The target is BolA-like protein 3 from Panagrolaimidae: MGPPTTTLAEKHIVSKLKEAFKKAKIVEAEDISGGCGSMYKVRVEAPEFSGKLKVQQHKMVTDCLKEDIKNWHGIVIETKAV

The starting binder is an antibody Fv: VH: EVQLVESGGGLVQPGGSLRLSCAASGFKLRHFAMNWVRQAPGKGLEWVSYISSSGSDIYYADSVKGRFTISRDNAKNSLYLQMNSLRAEDTAVYYCARNPPYYAPGGRTMHWGQGTLVTVSS VL: DIQLTQSPSSLSASVGDRVTITCQASQDIDDYLNWYQQKPGKAPKLLIYDADKLQTGVPSRFSGSGSGTDFTFTISSLQPEDIATYYCQQEYDYSRFTFGGGTKVEIK

The predicted pose of the binder on its target:
């Protein structure tokens, strides 16, 4: 059984990203710190990214999660315009 | 410890093909975007290709578009570069490189392999 | 593509000298610029990221500054082990990295 706080944190992240990117085709989040809740990988594939450079797409994601990121040691972001 | 080990380089004639491999250890490849970067003898670094962590987003330098194909097998923790229609100007040491996290304490470092030499010559 | 023009292409300096290398981007890239050191036969090593941040484990004699289009890399007191080629690299277009042409630093 994985730690409940990282599973809930992953669901919380997905919920926030889905609300911010309502047309997203893919929204995923994973604790990549071995269950410590300190580093996350997120993936968002959304039409809202169309016409934007990767750095701009990533900033849209971090703006959405900026309060959560304060508590983390890192984030890996994958984005794609779809 | 993060390690990347390239293999598959060698001597090939113009018009030929080679497949490069990059074996990753010390981290899960599926969490990171990956790149191929090359360096011709005595010359500077040239980015070649990018593949996102899931493999769904792929880019190539104009000089290799239509000839090179980047791929990954996350289950085998490996990255590949299929090189077709090779030209003399493709002669280089080829490095695989792991993109850094967007944010991480202690810095954002791209991790590089040792490189594998590809020589395209008659 | 974002072009990076690096100057000078080579330089010679004495141990203890201050060495300055510049990198000019063809467009505003904010602070998304890194500096790498490469010794012969080795892969590049990151020294400075985000224009002015020192990578962990890198000696404090290395520094970077700048934003927008004009960037500077400095070695405050050149050491014999700093003989290398130095590259700037942009991450503004994260999916299409480009490198400067490099600066070869020698001891004389």
């Amino acid at each position: 059984m994985g730690p409940p706080t990282t599973t809930l944190a992953e669901k919380h992240i997905v919920s926030k990203l889905k609300e911010a990117f309502k047309k997203a085709k893919i929204v995923e989040a994973e604790d990549i710190s071995g269950g410590c809740g300190s580093m996350y990988k997120v993936r968002v594939e959304a039409p809202e990214f169309s016409g934007k450079l990767k750095v701009q797409q990533h900033k849209m994601v971090t703006d959405c999660l900026k309060e959560d990121i304060k508590n983390w040691h890192g984030i890996v972001i994958e984005t794609k315009a779809v | 410890e993060v390690q990347l080990v390239e293999s598959g380089g060698g001597l090939v004639q113009p018009g030929g093909s080679l497949r490069l491999s990059c074996a990753a250890s010390g981290f899960k490849l599926r969490h990171f975007a990956m790149n191929w970067v090359r360096q011709a003898p005595g010359k500077g670094l040239e980015w070649v290709s990018y593949i996102s962590s899931s493999g769904s987003d792929i880019y190539y330098a104009d000089s290799v578009k239509g000839r090179f194909t980047i791929s990954r097998d996350n289950a085998k923790n490996s990255l590949y570069l299929q090189m077709n229609s090779l030209r003399a100007e493709d002669t280089a040491v080829y490095y695989c490189a792991r993109n850094p996290p967007y944010y991480a304490p202690g810095g954002r470092t791209m991790h590089w392999g040792q490189g594998t030499l590809v020589t395209v010559s008659s | 593509d974002i072009q990076l023009t690096q100057s000078p292409s080579s330089l010679s300096a004495s141990v203890g000298d201050r060495v300055t290398i510049t990198c000019q981007a063809s467009q505003d890239i904010d602070d998304y610029l890194n500096w790498y050191q490469q010794k012969p036969g080795k892969a590049p090593k990151l020294l400075i990221y985000d224009a002015d941040k020192l990578q962990t484990g890198v000696p404090s004699r290395f520094s970077g500054s700048g934003s927008g289009t004009d960037f500077t890399f400095t070695i405050s007191s050149l050491q014999p082990e700093d003989i290398a080629t130095y590259y700037c690299q942009q991450e503004y277009d994260y999916s299409r990295f480009t490198f400067g042409g490099g600066t070869k630093v020698e001891i004389k």

The site spans target strands bearing Glu30, Lys41 and Gly74 through Lys80, which meet the heavy chain, and a helical patch around Lys54, Val55 and His58, which both chains reach. Binder residues carry the prefix H: (heavy) or L: (light), target residues have none, and numbering is sequential along each chain. All structures and binding outcomes here are computed, and none has been measured. Each variant is built from, and compared with, the best design so far, called the incumbent.

The first variant changes H:serine 53 to arginine in CDR-H2, where the serine hydrogen-bonds to Lys41 and Glu78. This is predicted to impair binding severely. No reliable bound arrangement emerges, possibly because a long, positive side chain cannot fit beside Lys41.

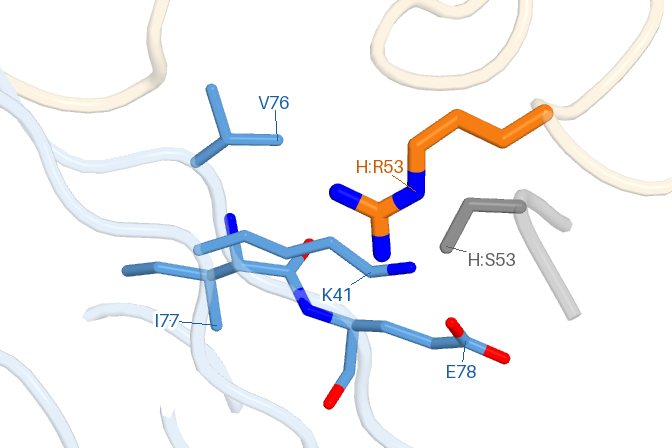
H:serine 53 (gray) to arginine (orange), with target residues Lys41 and Glu78 in blue. Only one of the repeated predictions is pictured each time, with dashes for its possible hydrogen bonds; only those that persist from model to model count as bonds in the text.

In CDR-L1, L:aspartate 30 to glutamate lengthens a residue that has no lasting contact with the target. The substitution is predicted to improve binding and joins the incumbent. L:Glu30 forms a salt bridge with Lys59, suggesting that the extra methylene brings the charge within reach.

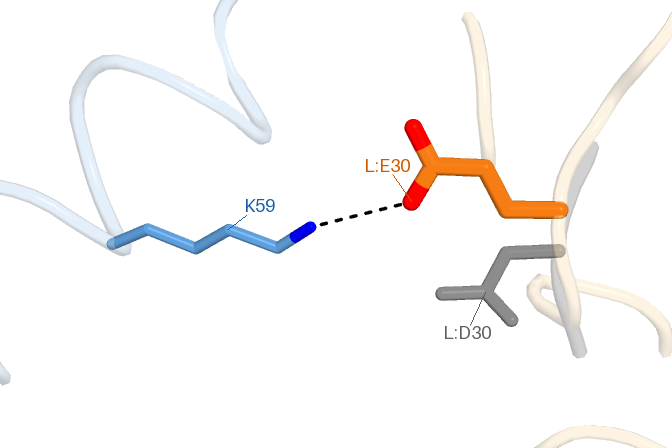
L:aspartate 30 to glutamate, with target Lys59.

Changing H:serine 53 to histidine replaces the hydrogen-bond partner of Lys41 and Glu78 with a ring. It is predicted to diminish binding. The histidine rests against both residues without those bonds, so added bulk and lost polar pairing are plausible causes.

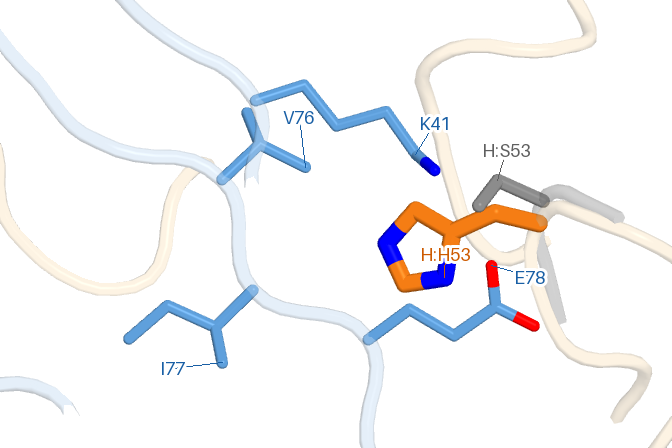
H:serine 53 to histidine, with target Lys41 and Glu78.

L:tyrosine 32 to proline removes a CDR-L1 ring lying against Val55 and Lys59. Predicted binding is essentially unchanged, and the incumbent stays. The proline makes no persistent contact, while H:Tyr59 now meets Lys54. Either the original packing matters little or this contact offsets its loss.

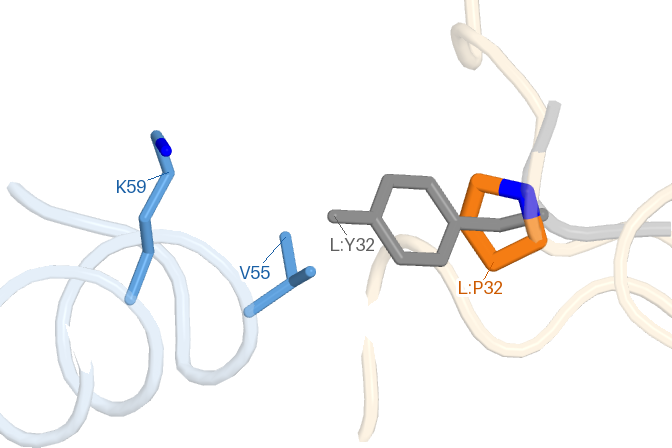
L:tyrosine 32 to proline, with target Val55 and Lys59.

One variant combines H:serine 53 to threonine and H:serine 54 to lysine in CDR-H2 with H:tyrosine 103 to phenylalanine and H:alanine 104 to valine in CDR-H3. Both serines hydrogen-bond to Glu78, the first also to Lys41, and the second touches Arg43. The tyrosine contacts Ile69 and pairs backbones with Ile75, while the alanine grazes His73 and Gly74. The combination is predicted to impair binding greatly.

H:Thr53 retains bonding to Glu78, but H:Ser56 loses it. H:Lys54 gains a salt bridge with Glu28 while approaching the positive Arg43. H:Phe103 contacts Thr62, Ile69 and Ile75 without the backbone bond, and H:Val104 only brushes His73. Charge repulsion and lost hydrogen bonds may contribute, though no substitution can be singled out.

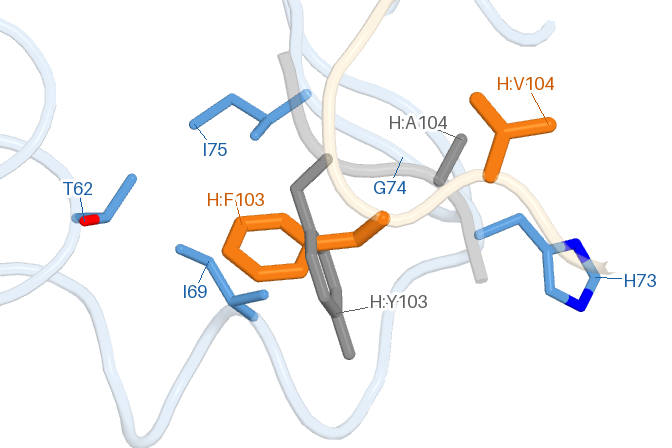
H:tyrosine 103 to phenylalanine and H:alanine 104 to valine, with target Thr62, Ile69, His73 and Ile75.

H:proline 101 to valine alters a CDR-H3 residue seated on Met39 and Val76. Binding is predicted to hold steady, and the proline is kept. The valine lies along Gly74, Ile75 and Val76, but H:Tyr102 loses contact with His58 and Ile77, and H:Tyr103 loses its backbone bond. Gains and losses may cancel.

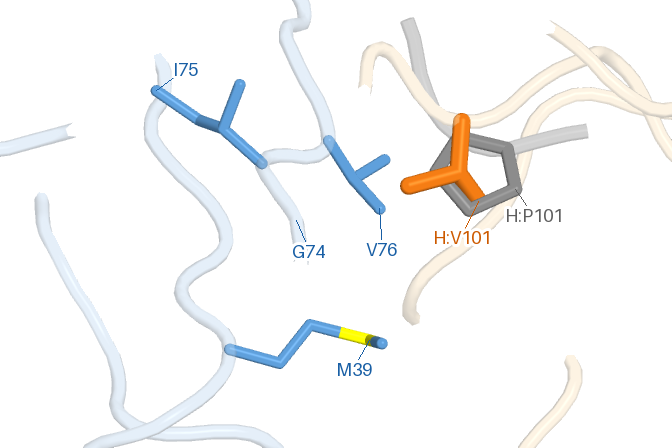
H:proline 101 to valine, with target Met39, Gly74, Ile75 and Val76.

In CDR-L3, L:tyrosine 92 to leucine replaces a ring touching Leu53 and Val55. The prediction shows no clear change, so the incumbent stands. Leucine keeps only the Leu53 contact, which apparently suffices.

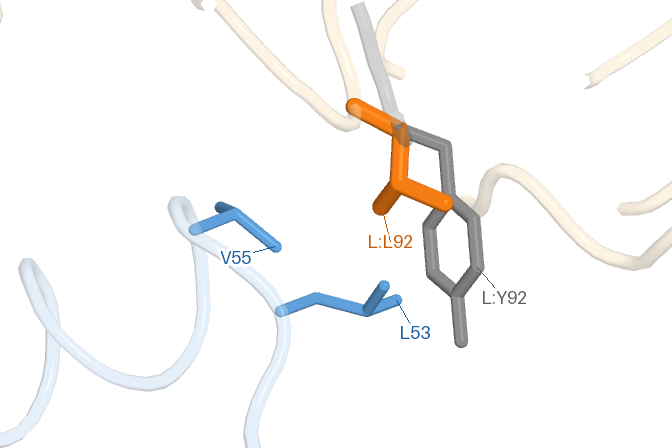
L:tyrosine 92 to leucine, with target Leu53 and Val55.

H:aspartate 57 to phenylalanine affects a CDR-H2 residue that forms a salt bridge with Lys54 and leans on Lys80. The substitution is predicted to diminish binding sharply. The complex cannot be modelled with confidence, and a nonpolar ring probably suits these lysines poorly.

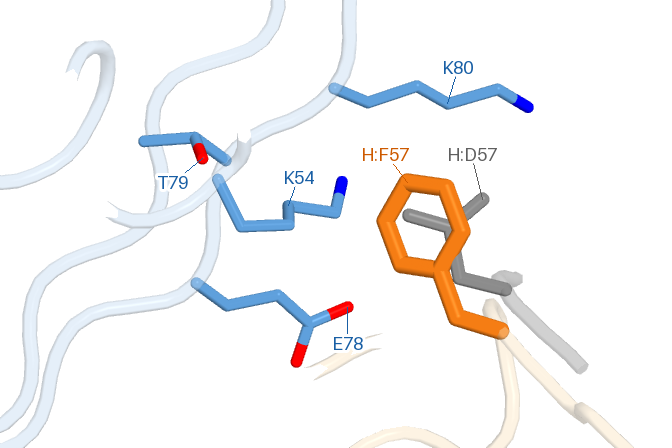
H:aspartate 57 to phenylalanine, with target Lys54 and Lys80.

H:aspartate 57 to asparagine swaps the same partner of Lys54 and Lys80 for a neutral one of similar size. This is predicted to impair binding. Asparagine still touches Lys80 and hydrogen-bonds to Lys54 and the Thr79 backbone, which suggests that the negative charge itself matters.

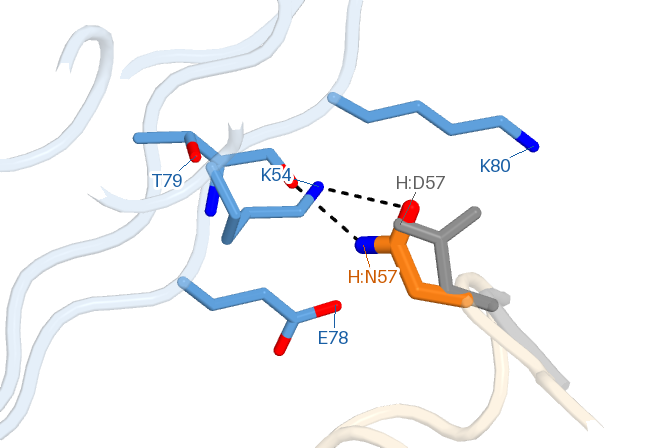
H:aspartate 57 to asparagine, with target Lys54, Thr79 and Lys80.

Next door, H:serine 56 to tryptophan enlarges a residue that hydrogen-bonds to Glu78 and, through its backbone, to Lys80. Predicted binding stays level, and serine remains. The tryptophan spreads across Ile26, Arg43 through Glu45, and Glu78 through Lys80. Its broader footprint may be offset by hydrogen bonds lost between H:His31 and Glu30 and between H:Tyr103 and Ile75.

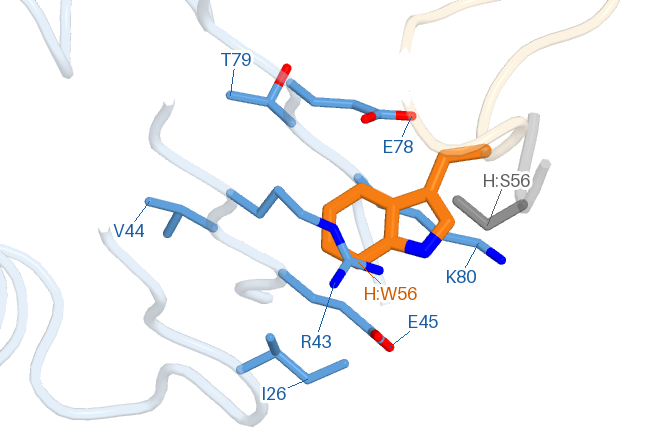
H:serine 56 to tryptophan, with target Ile26, Arg43, Glu45, Glu78 and Lys80.

L:tyrosine 32 to methionine exchanges the ring on Val55 and Lys59 for a flexible chain. It is predicted to leave binding much the same and is not adopted. Methionine touches Val55 alone, implying that packing against Lys59 is dispensable.

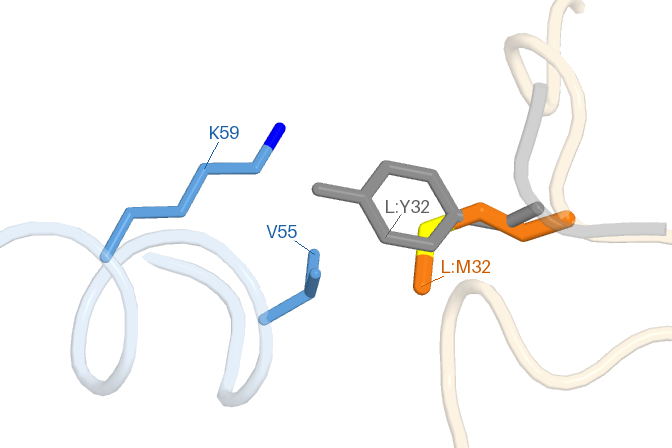
L:tyrosine 32 to methionine, with target Val55 and Lys59.

L:tyrosine 32 to phenylalanine removes just the hydroxyl from that ring beside Val55 and Lys59. The incumbent stays, as modelled binding hardly moves. Only the Val55 contact persists, and the position appears broadly tolerant.

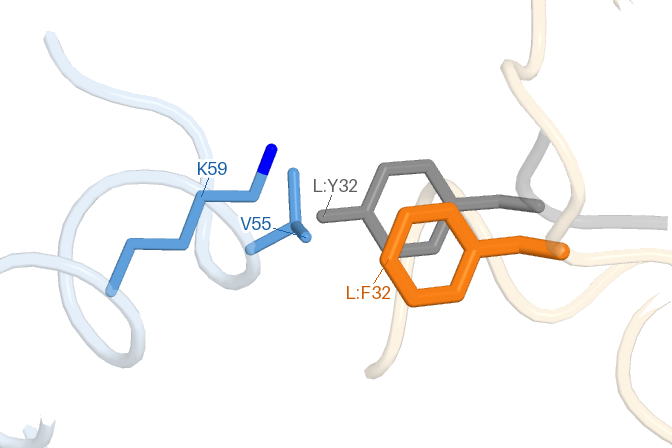
L:tyrosine 32 to phenylalanine, with target Val55 and Lys59.

H:tyrosine 102 to threonine shrinks a CDR-H3 residue that contacts His58, Thr62, Ile75 and Ile77 and pairs backbones with Ile75. The variant is predicted to boost binding and becomes the incumbent. Threonine preserves the pairing and the His58 and Ile77 contacts, and adds a hydrogen bond to the Ile77 backbone. H:Tyr103 now settles against Ile75, although H:Asp57 leaves Lys80. A short polar side chain probably fits this strand more closely.

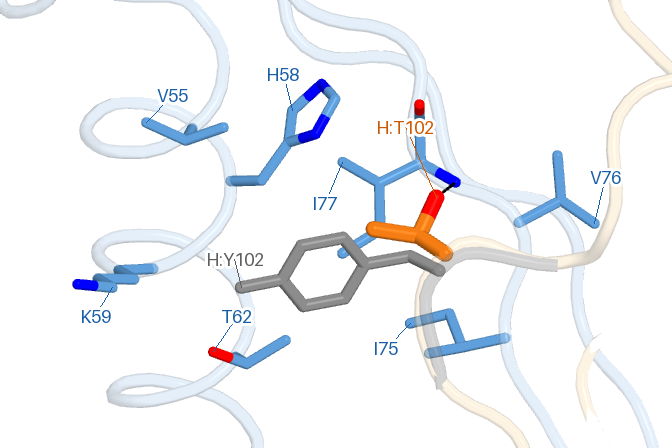
H:tyrosine 102 to threonine, with target His58, Thr62, Ile75 and Ile77.

H:tyrosine 103 to asparagine shrinks the adjacent residue, which covers Ile69 and Ile75 and bonds to the Ile75 backbone. This is predicted to impair binding severely. Asparagine merely skims the surface, and H:Thr102 loses its His58 contact and its bond to Ile77. The ring likely anchors the loop on the isoleucines.

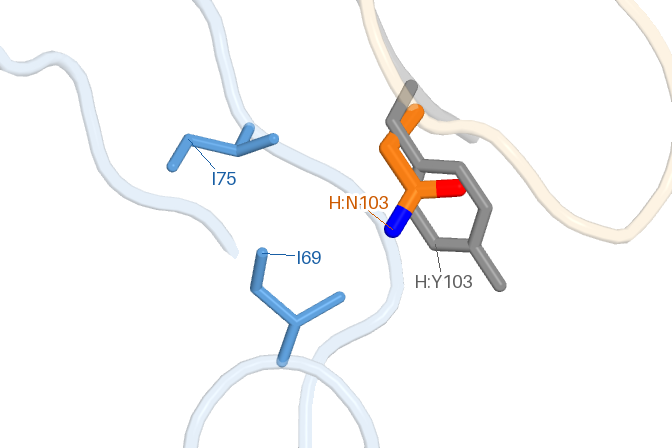
H:tyrosine 103 to asparagine, with target Ile69 and Ile75.

Another variant joins H:serine 54 to leucine, L:tyrosine 32 to arginine, L:tyrosine 92 to glutamine and L:tyrosine 94 to phenylalanine. The serine bonds to Glu78, L:Tyr32 touches Val55, L:Tyr92 touches Leu53 and Val55, and L:Tyr94 in CDR-L3 meets Lys54 and His58. Together they are predicted to diminish binding. H:Leu54 rests on Arg43 without bonding to Glu78, L:Arg32 and L:Gln92 scarcely reach Val55, and L:Phe94 covers Lys54, Val55 and His58. Lost hydrogen bonding or thinner nonpolar packing could be responsible.

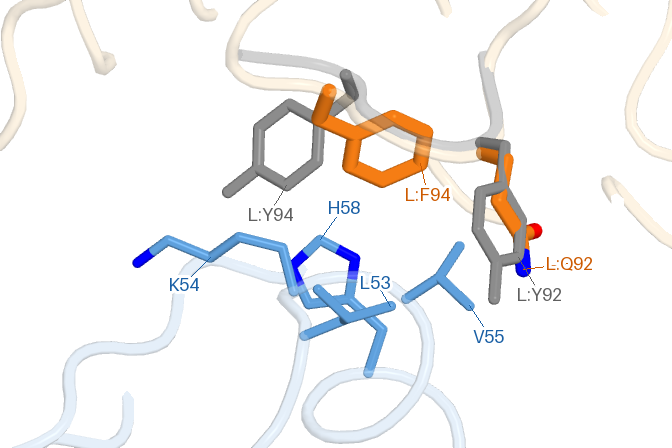
L:tyrosine 94 to phenylalanine and L:tyrosine 92 to glutamine, with target Leu53, Lys54, Val55 and His58.

L:tyrosine 92 to phenylalanine takes the hydroxyl off the ring against Leu53 and Val55. No appreciable change in binding is predicted, and tyrosine is retained. Both contacts survive, so the hydroxyl seems unimportant.

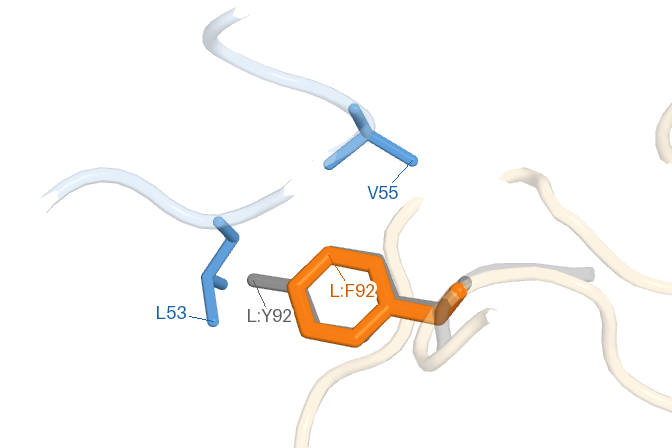
L:tyrosine 92 to phenylalanine, with target Leu53 and Val55.

A further variant combines H:serine 53 to glycine with H:proline 105 to lysine and H:glycine 106 to aspartate in CDR-H3, and L:arginine 96 to serine in CDR-L3. H:Ser53 bonds to Lys41 and Glu78, H:Pro105 brushes Trp72 and His73, and the others lack stable target contacts. The set is predicted to improve binding and is carried forward.

H:Lys105 rests on His73 and pairs backbones with it. H:Gly53 only grazes Lys41 and Glu78, while the H:His31 backbone gains a bond to Lys41 and H:Pro101 gains contact with Val76. Extended backbone pairing and extra room near Lys41 may help, but the contributions cannot be separated. H:Asp106 and L:Ser96 do not engage the target steadily, so contacts leave their role unexplained.

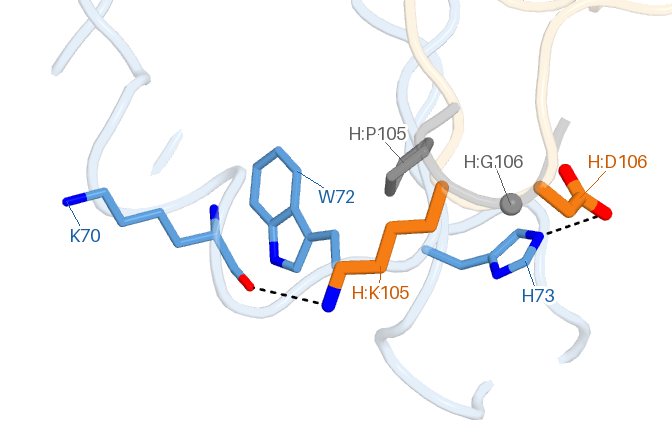
H:proline 105 to lysine and H:glycine 106 to aspartate, with target Lys70, Trp72 and His73.

This variant is the best overall, carrying H:Gly53, H:Thr102, H:Lys105, H:Asp106, L:Glu30 and L:Ser96. Its interface is modelled confidently, and it is predicted to bind far better than the starting design.

Its sequence is: VH: EVQLVESGGGLVQPGGSLRLSCAASGFKLRHFAMNWVRQAPGKGLEWVSYISGSGSDIYYADSVKGRFTISRDNAKNSLYLQMNSLRAEDTAVYYCARNPPTYAKDGRTMHWGQGTLVTVSS VL: DIQLTQSPSSLSASVGDRVTITCQASQDIEDYLNWYQQKPGKAPKLLIYDADKLQTGVPSRFSGSGSGTDFTFTISSLQPEDIATYYCQQEYDYSSFTFGGGTKVEIK

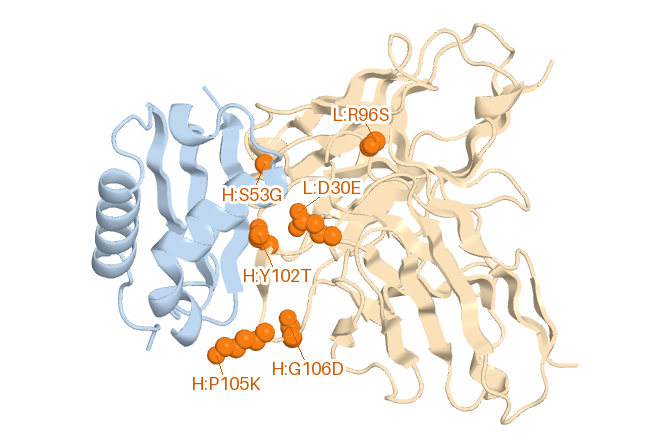
The final complex, with the target pale blue, the binder pale orange and side chains that differ from the start as orange spheres.

Against this target, the predictions favor a CDR-H3 that pairs backbones with His73 and Ile75, with a small hydroxyl side chain at H:102 to bond to Ile77 and a tyrosine ring at H:103 to cover Ile69. In CDR-H2 they favor serines at H:52, H:54 and H:56 around Glu78, although H:56 tolerates tryptophan, and serine or glycine at H:53. Acidic side chains are preferred opposite the lysines: aspartate at H:57 for Lys54 and glutamate at L:30 for Lys59, though the latter bridge is not evident in the final model. H:Arg30 and H:His31 engage Glu30, but their importance is untested.

Light-chain rings at L:32, L:92 and L:94 cover the patch around Val55, and the first two accept other nonpolar residues singly. The predictions disfavor bulk at H:53, loss of charge at H:57 and a small polar residue at H:103. On the weaker evidence of combined substitutions, they also disfavor replacing H:Ser54 with a large residue or making both L:32 and L:92 polar.